# Nanobody substitutions against ribosomal protein S6

The target was S6, a protein of the small ribosomal subunit, from Prymnesiophyceae; the sequence may represent just one domain.

Target sequence: MERDLELYEILYLVDPNFSEKELDAKINFYRDFLTQLGSQVMLQNRGKRNLSYSIKGFENATYIQMLYVGNQKLVKNLNLALGRDNTILRHLTTKIRNPPQNIY

Starting nanobody (VHH): QVQLQESGGGLVQAGDSLRLSCTTSGSIFIILESGWFRQAPGEEREFGASIDIKGDTNYADSVKGRFTISRDNAKNTVYLQMNSLKAEDTAVYYCAALVATMTRGIRYYKYWGQGTQVTVSS

This is the structural model for those sequences.
Amino acid sequence: MERDLELYEILYLVDPNFSEKELDAKINFYRDFLTQLGSQVMLQNRGKRNLSYSIKGFENATYIQMLYVGNQKLVKNLNLALGRDNTILRHLTTKIRNPPQNIY
Amino acid sequence: QVQLQESGGGLVQAGDSLRLSCTTSGSIFIILESGWFRQAPGEEREFGASIDIKGDTNYADSVKGRFTISRDNAKNTVYLQMNSLKAEDTAVYYCAALVATMTRGIRYYKYWGQGTQVTVSS
């Protein structure tokens, strides 16, 4: 993964009824999905939060936030994987525009 | 917290080559840009080279063509290959990194290493 790298944020919502062990396995799966392809990744479990509207019959969800370095292909493949996963209620990727570019 | 540690400095002869390394360690972070700066005695610290998230590089005119910045993301290490060294290259060399964090939203910080001495004798 060498060209057109950008900084992306992804927020994904996990089934709130997962045990701690099941949640950790899910989190590690998607983090490893990115790191195994050479992506720098930060991850924060933001915990369970109420939803503004019901999603798949749930009134809350576990919010997972990742910041990562990738190209459009990686973004597409991660979003595809999340979309196929029935335990992921929703996901949203945002490209981080205009990060600081001057170290000096 | 993030820490940067330079290594690879030393005493060399004019015309020699030397490779500096800068290893980043600490808490979870994303490096957006890395750079090398140098400070000769009695001088202000000056920009040498940088490499950004996309791999694009920039060089000061004084080192362009002789110095090459590169990185190994797997090792969290940035290198400065210095060829055709001159007495004027004698300085303390510092690495710096611009880092992203997300504790309370996305925030950016600049970290500096402690420096490594490069001395080029005639």

The site spanned a strand surface containing target L7, M42, L67 and V69, its neighbouring loops, and the C-terminal tail from P99 to Y104. Numbering runs sequentially along each chain, not by an antibody scheme.

All structures, and all judgements of whether binding rose, fell or held steady, were computed rather than measured. Each variant was built on and compared with the baseline, the best design up to that point, and only a new baseline passed its substitutions on.

## I30D

I30D ranked far worse than the starting design and gave no reliable pose. In CDR1, I30 had nestled against target L7, Q40, V41, M42, L67 and Y68. Burying a charge in this mostly hydrophobic patch probably cost too much.

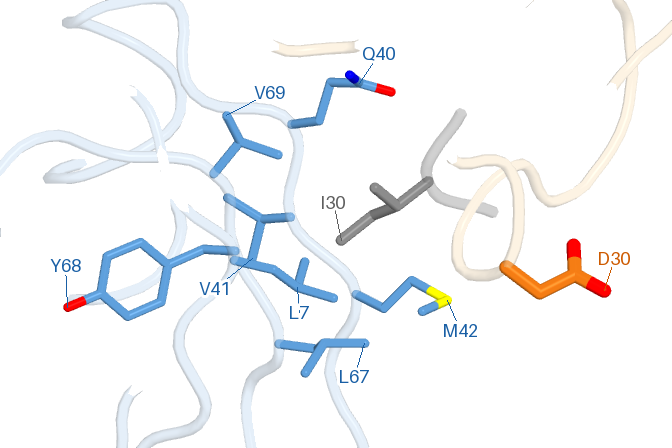
I30D is overlaid on the earlier pose near target L7, M42 and L67, with the old side chain gray, the new one orange and target residues blue. In every panel, a dashed line is a polar contact in that particular model; the description keeps to bonds found in a majority of the models.

## L98I and M102W

This CDR3 pair outperformed the baseline in silico and was carried forward. Binder residue 98 moved from target P100 to Q101, N102 and I103. W102 kept methionine's contacts with target M42, L43, Q44, Q65 and L67 and added M66. A broad ring plausibly covered the strands better, though either substitution could have supplied the gain.

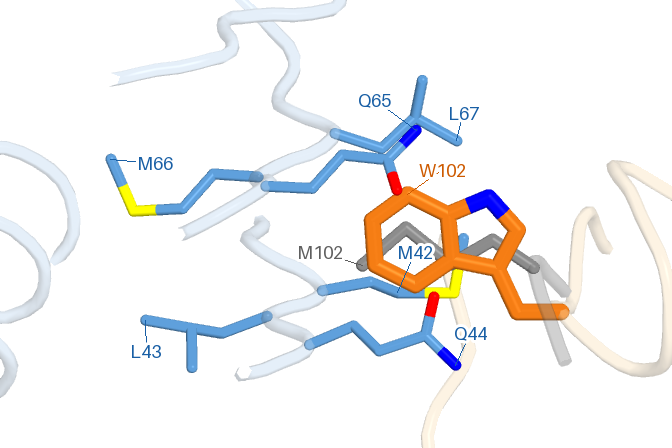
M102W is shown with target M42 to Q44 and Q65 to L67.

## I30S and K110Y

With I30S and K110Y, the design ranked far lower and could not be placed with confidence. Serine offered little to the hydrophobic patch, while tyrosine replaced a CDR3 lysine that had hydrogen-bonded to the backbone of target I103 and Y104. Either loss could have mattered.

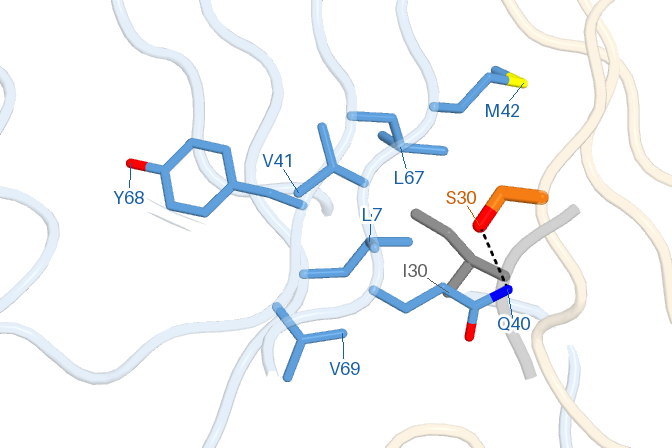
I30S is shown near target L7, M42, L67 and Y68.

## Y108V

Y108V was expected to reduce affinity greatly. The CDR3 tyrosine had rested against target P99 and P100, whereas valine only grazed target L7 and Q101. Binder I30 also lost target L7 and Y68. Aromatic rings pack well on prolines, and valine was probably too short to substitute.

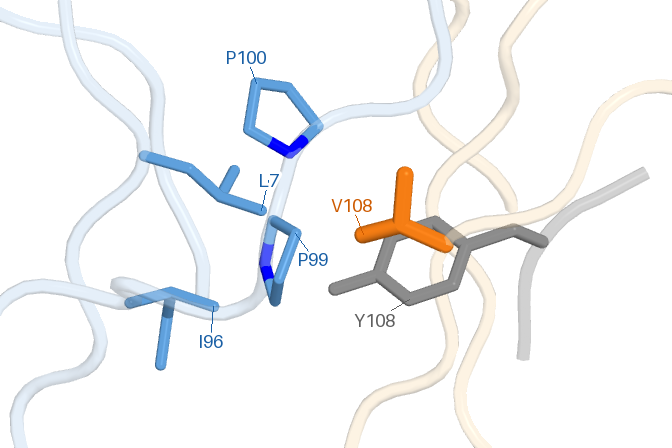
Y108V is shown with target L7, I96, P99 and P100.

## I28W, I53M and I98F

Together, I28W, I53M and I98F ranked worse. In CDR1, residue 28 moved from target M42 to L43 and Q44; in CDR2, residue 53 traded target L7 for E6. Binder F98 reached target P99 but lost N102 and I103. Binder I30 and L32 also shed contacts, suggesting that the added bulk disturbed the fit.

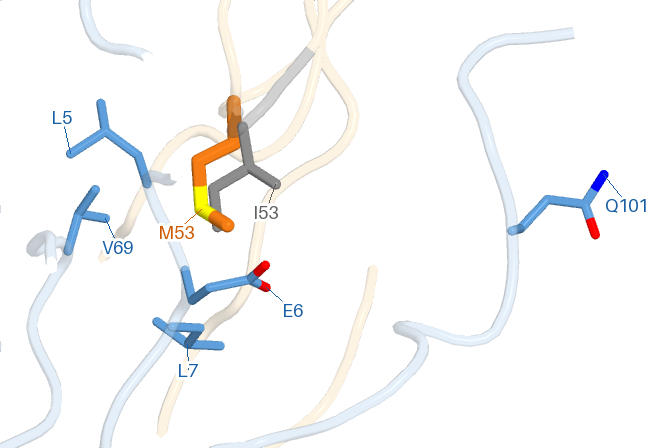
I53M is shown near target E6, L7 and V69.

## I53F

I53F ranked higher and became the baseline. Isoleucine had touched target L7 and V69; phenylalanine kept V69 and reached E6 and P99. The ring seemed to bridge the strands and the tail, which may have outweighed the loss of two hydrogen bonds to target Y104.

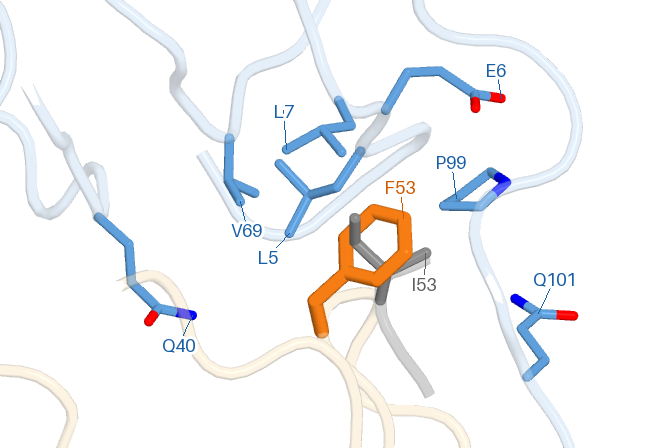
I53F is shown with target E6, L7, V69 and P99.

## A96L

A96L underperformed in silico. At the base of CDR3, alanine had contacted target I103, but leucine made no lasting target contact, and binder K110 stopped packing against I103 too. The larger side chain may have crowded the tail out of place.

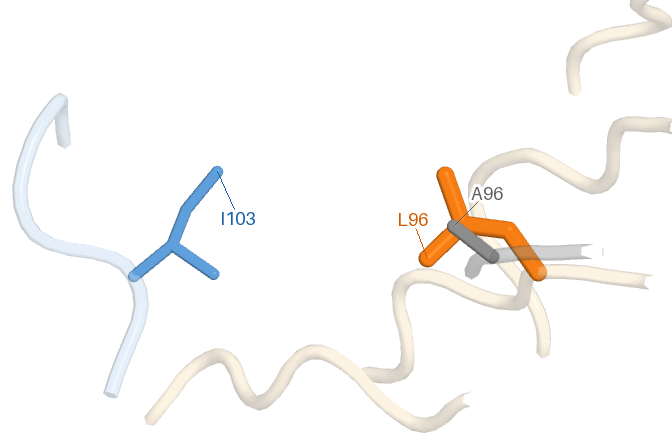
A96L is shown beside target I103.

## I28V and I30N

The I28V and I30N variant ranked far worse, with no dependable pose. Valine shortened the side chain next to target M42, and asparagine put a polar amide into the hydrophobic patch. Given the earlier aspartate result, I30N was the likelier cause, although it was not isolated.

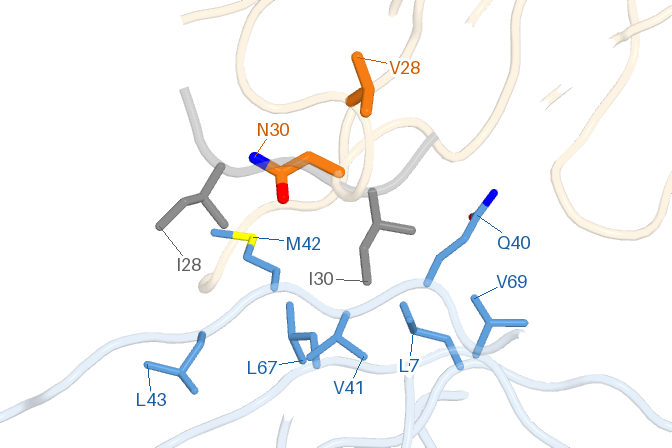
I28V and I30N are shown near target L7, M42 and L67.

## I31L and L32F

I31L with L32F ranked far lower and left the binding pose uncertain. In CDR1, I31 had made a backbone hydrogen bond to target Q40, and L32 had leaned on target L7. Both replacements were hydrophobic, so altered shape may have been the problem.

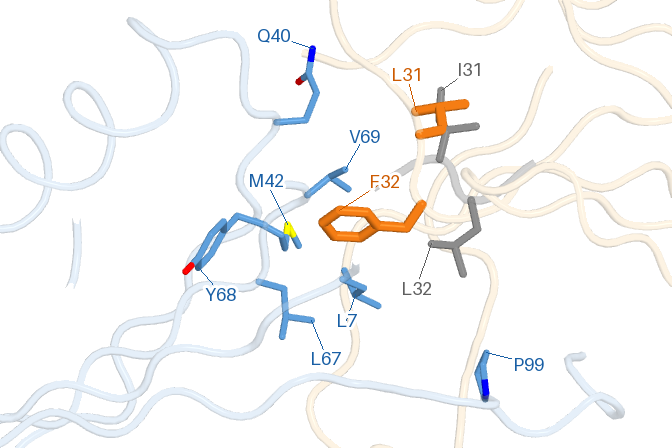
I31L and L32F are shown near target L7 and Q40.

## I28F, G35P and F53A

This combination underperformed in silico, and the pose shifted. Binder F28 only brushed target M42 and L43, while A53 kept target V69 but lost E6 and P99. In CDR1, P35 lost glycine's faint contact with target I103, and binder E33 left that residue too. Both the missing ring and proline's backbone constraint could have contributed.

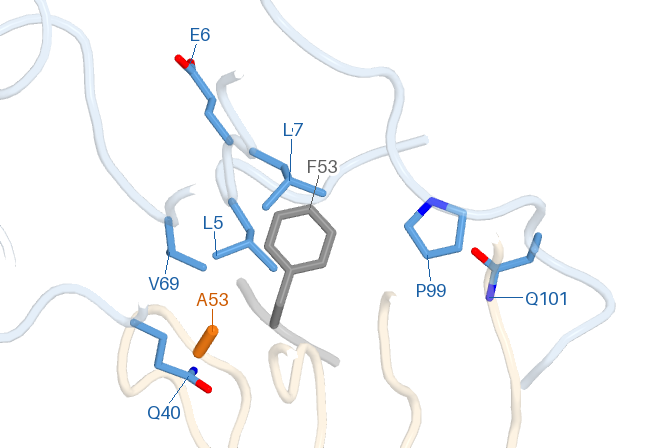
F53A is shown with target E6, V69 and P99.

## I98S

A large reduction in affinity was expected from I98S. Isoleucine had packed against target I103, whereas serine found no stable partner. Binder E33 and A96 also lost contacts with I103, suggesting that a hydrophobic side chain at 98 helped hold the tail.

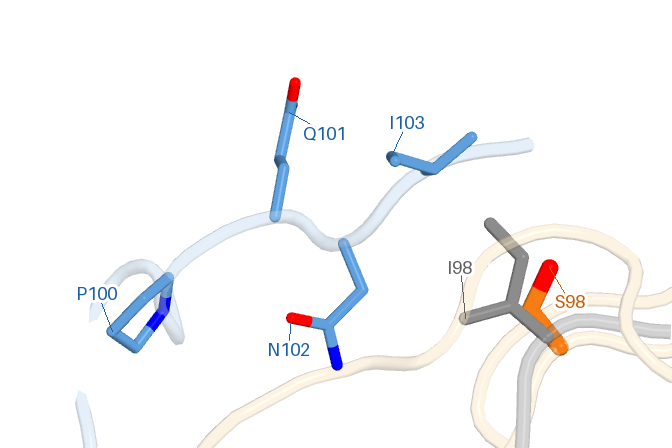
I98S is shown with target P100 to I103.

## K54Y

K54Y ranked far worse. This CDR2 position still touched target L5 but lost its salt bridge to target E6, and binder I30 lost target L7 and Y68. A new salt bridge between binder D56 and target R3 apparently did not make up for the missing positive charge.

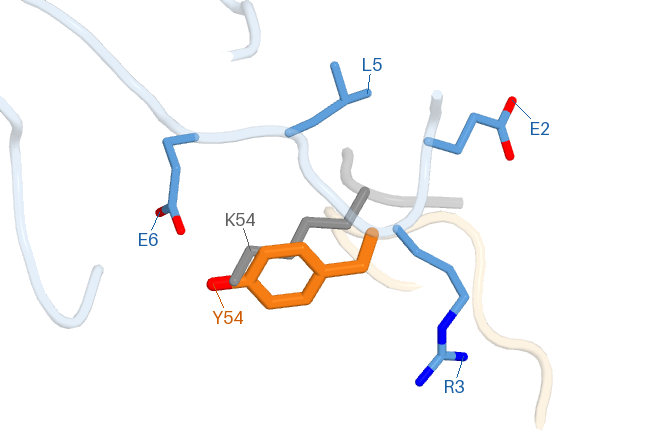
K54Y is shown with target E2, R3, L5 and E6.

## I28D and K54R

I28D with K54R was expected to enhance affinity, and the pair entered the baseline. Binder D28 stayed against target M42 while adding a salt bridge to R31 and a hydrogen bond to the L43 backbone. Binder R54 retained the salt bridge to target E6 and gained a hydrogen bond to the L5 backbone. Both charges had complementary partners, but their contributions were not separated.

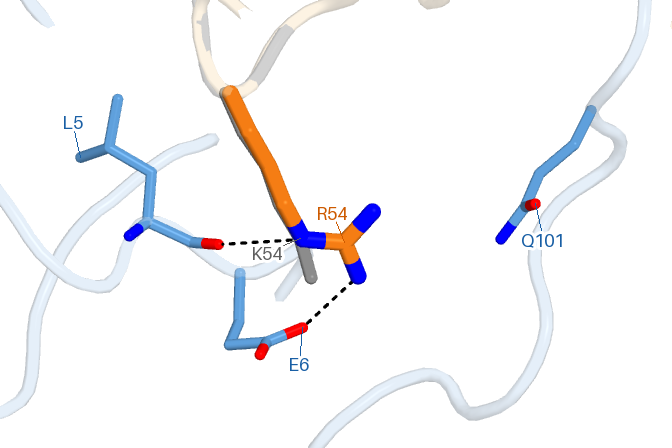
K54R is shown with target L5, E6 and Q101.

## S34A and R54S

The design ranked lower with S34A and R54S. In CDR1, residue 34 only skimmed target I103 before and after. Serine at 54 lost the salt bridge to target E6 and the hydrogen bond to L5, and binder D28 lost its salt bridge too. As with tyrosine, removing the charge at 54 was a plausible cause.

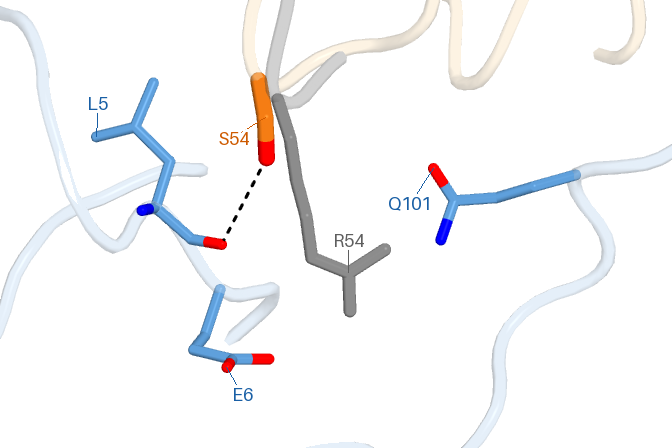
R54S is shown with target L5, E6 and Q101.

## E33A, W102F and Y109Q

These substitutions outperformed the baseline in silico and were kept. In CDR1, A33 touched target Q101 but gave up glutamate's hydrogen bonds to the backbone of target N102 and I103. Binder F102 covered much the same strand surface as tryptophan, exchanging target M66 for L67 and losing a hydrogen bond to the M42 backbone. CDR3 residue 109 made no persistent contact in either form. The contacts did not readily explain the gain.

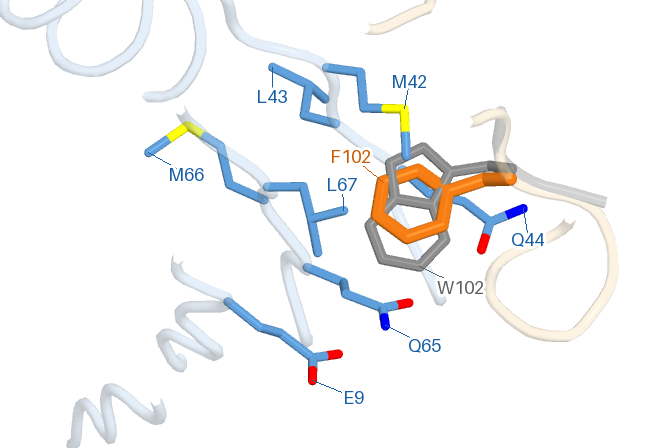
W102F is shown with target M42 to Q44 and Q65 to L67.

## I30P, L32Q and F53Y

This variant ranked far worse. Binder P30 lost target L7 and Y68, and polar Q32 scarcely reached target L7 and P100, where leucine had packed. Binder Y53 kept phenylalanine's partners, pointing to weakened CDR1 packing as the more likely explanation.

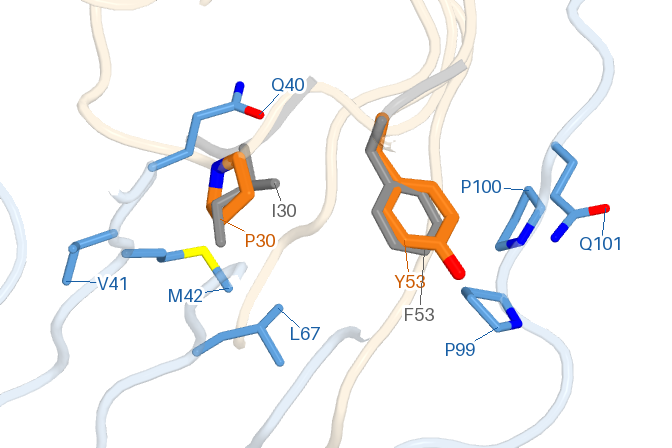
I30P and F53Y are shown near target M42, L67 and P99.

## I30W and I106Y

I30W with I106Y was expected to reduce affinity sharply. Binder W30 gained target V69 but lost V41, L67 and Y68, and nearby D28 lost its contacts. In CDR3, residue 106 still touched target L67. Tryptophan may have been too bulky for the patch, though an effect of tyrosine could not be excluded.

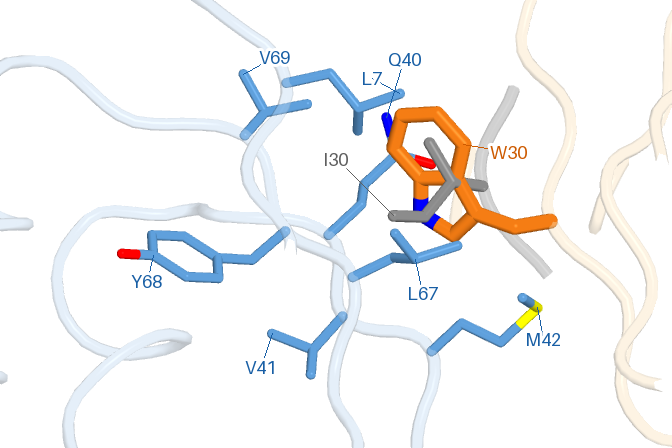
I30W is shown with target L7, Q40 to M42 and L67 to V69.

## The resulting design

The best design carried I28D, E33A, I53F, K54R, L98I, M102F and Y109Q. It ranked far better than the start, with a confidently predicted interface.

Final sequence: QVQLQESGGGLVQAGDSLRLSCTTSGSDFIILASGWFRQAPGEEREFGASIDFRGDTNYADSVKGRFTISRDNAKNTVYLQMNSLKAEDTAVYYCAAIVATFTRGIRYQKYWGQGTQVTVSS

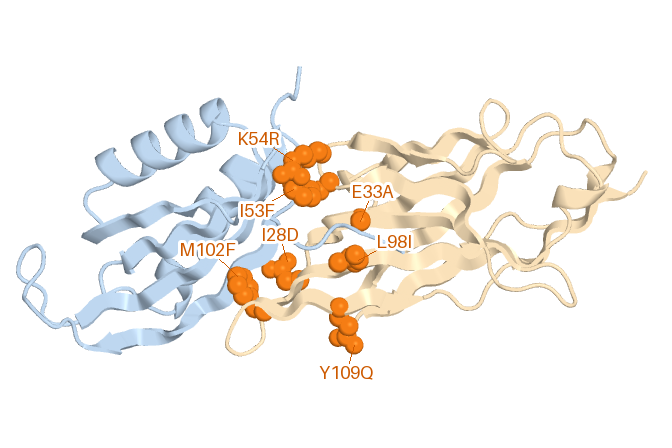
The final complex is shown with the target pale blue, the binder pale orange and side chains differing from the start as orange spheres.

## What the predictions favored

The predictions favored isoleucine at binder position 30, against the patch around target L7, M42 and L67, with I31 and L32 retained beside it. They favored aromatic rings at binder 53, between target V69 and P99, and at 108, against target P100. A ring at binder 102 also suited the strands, though it was never tested alone. Near the target's tail, hydrophobic isoleucine was preferred to serine at binder 98, and small alanine to leucine at 96.

Charge was favored where it had a partner: lysine or arginine at binder 54 facing target E6 and, less certainly, aspartate at 28 facing target R31. The changes to avoid were polar, proline or bulky replacements at binder 30, small side chains at 98 or 108, added bulk at 96, and loss of the positive charge at 54.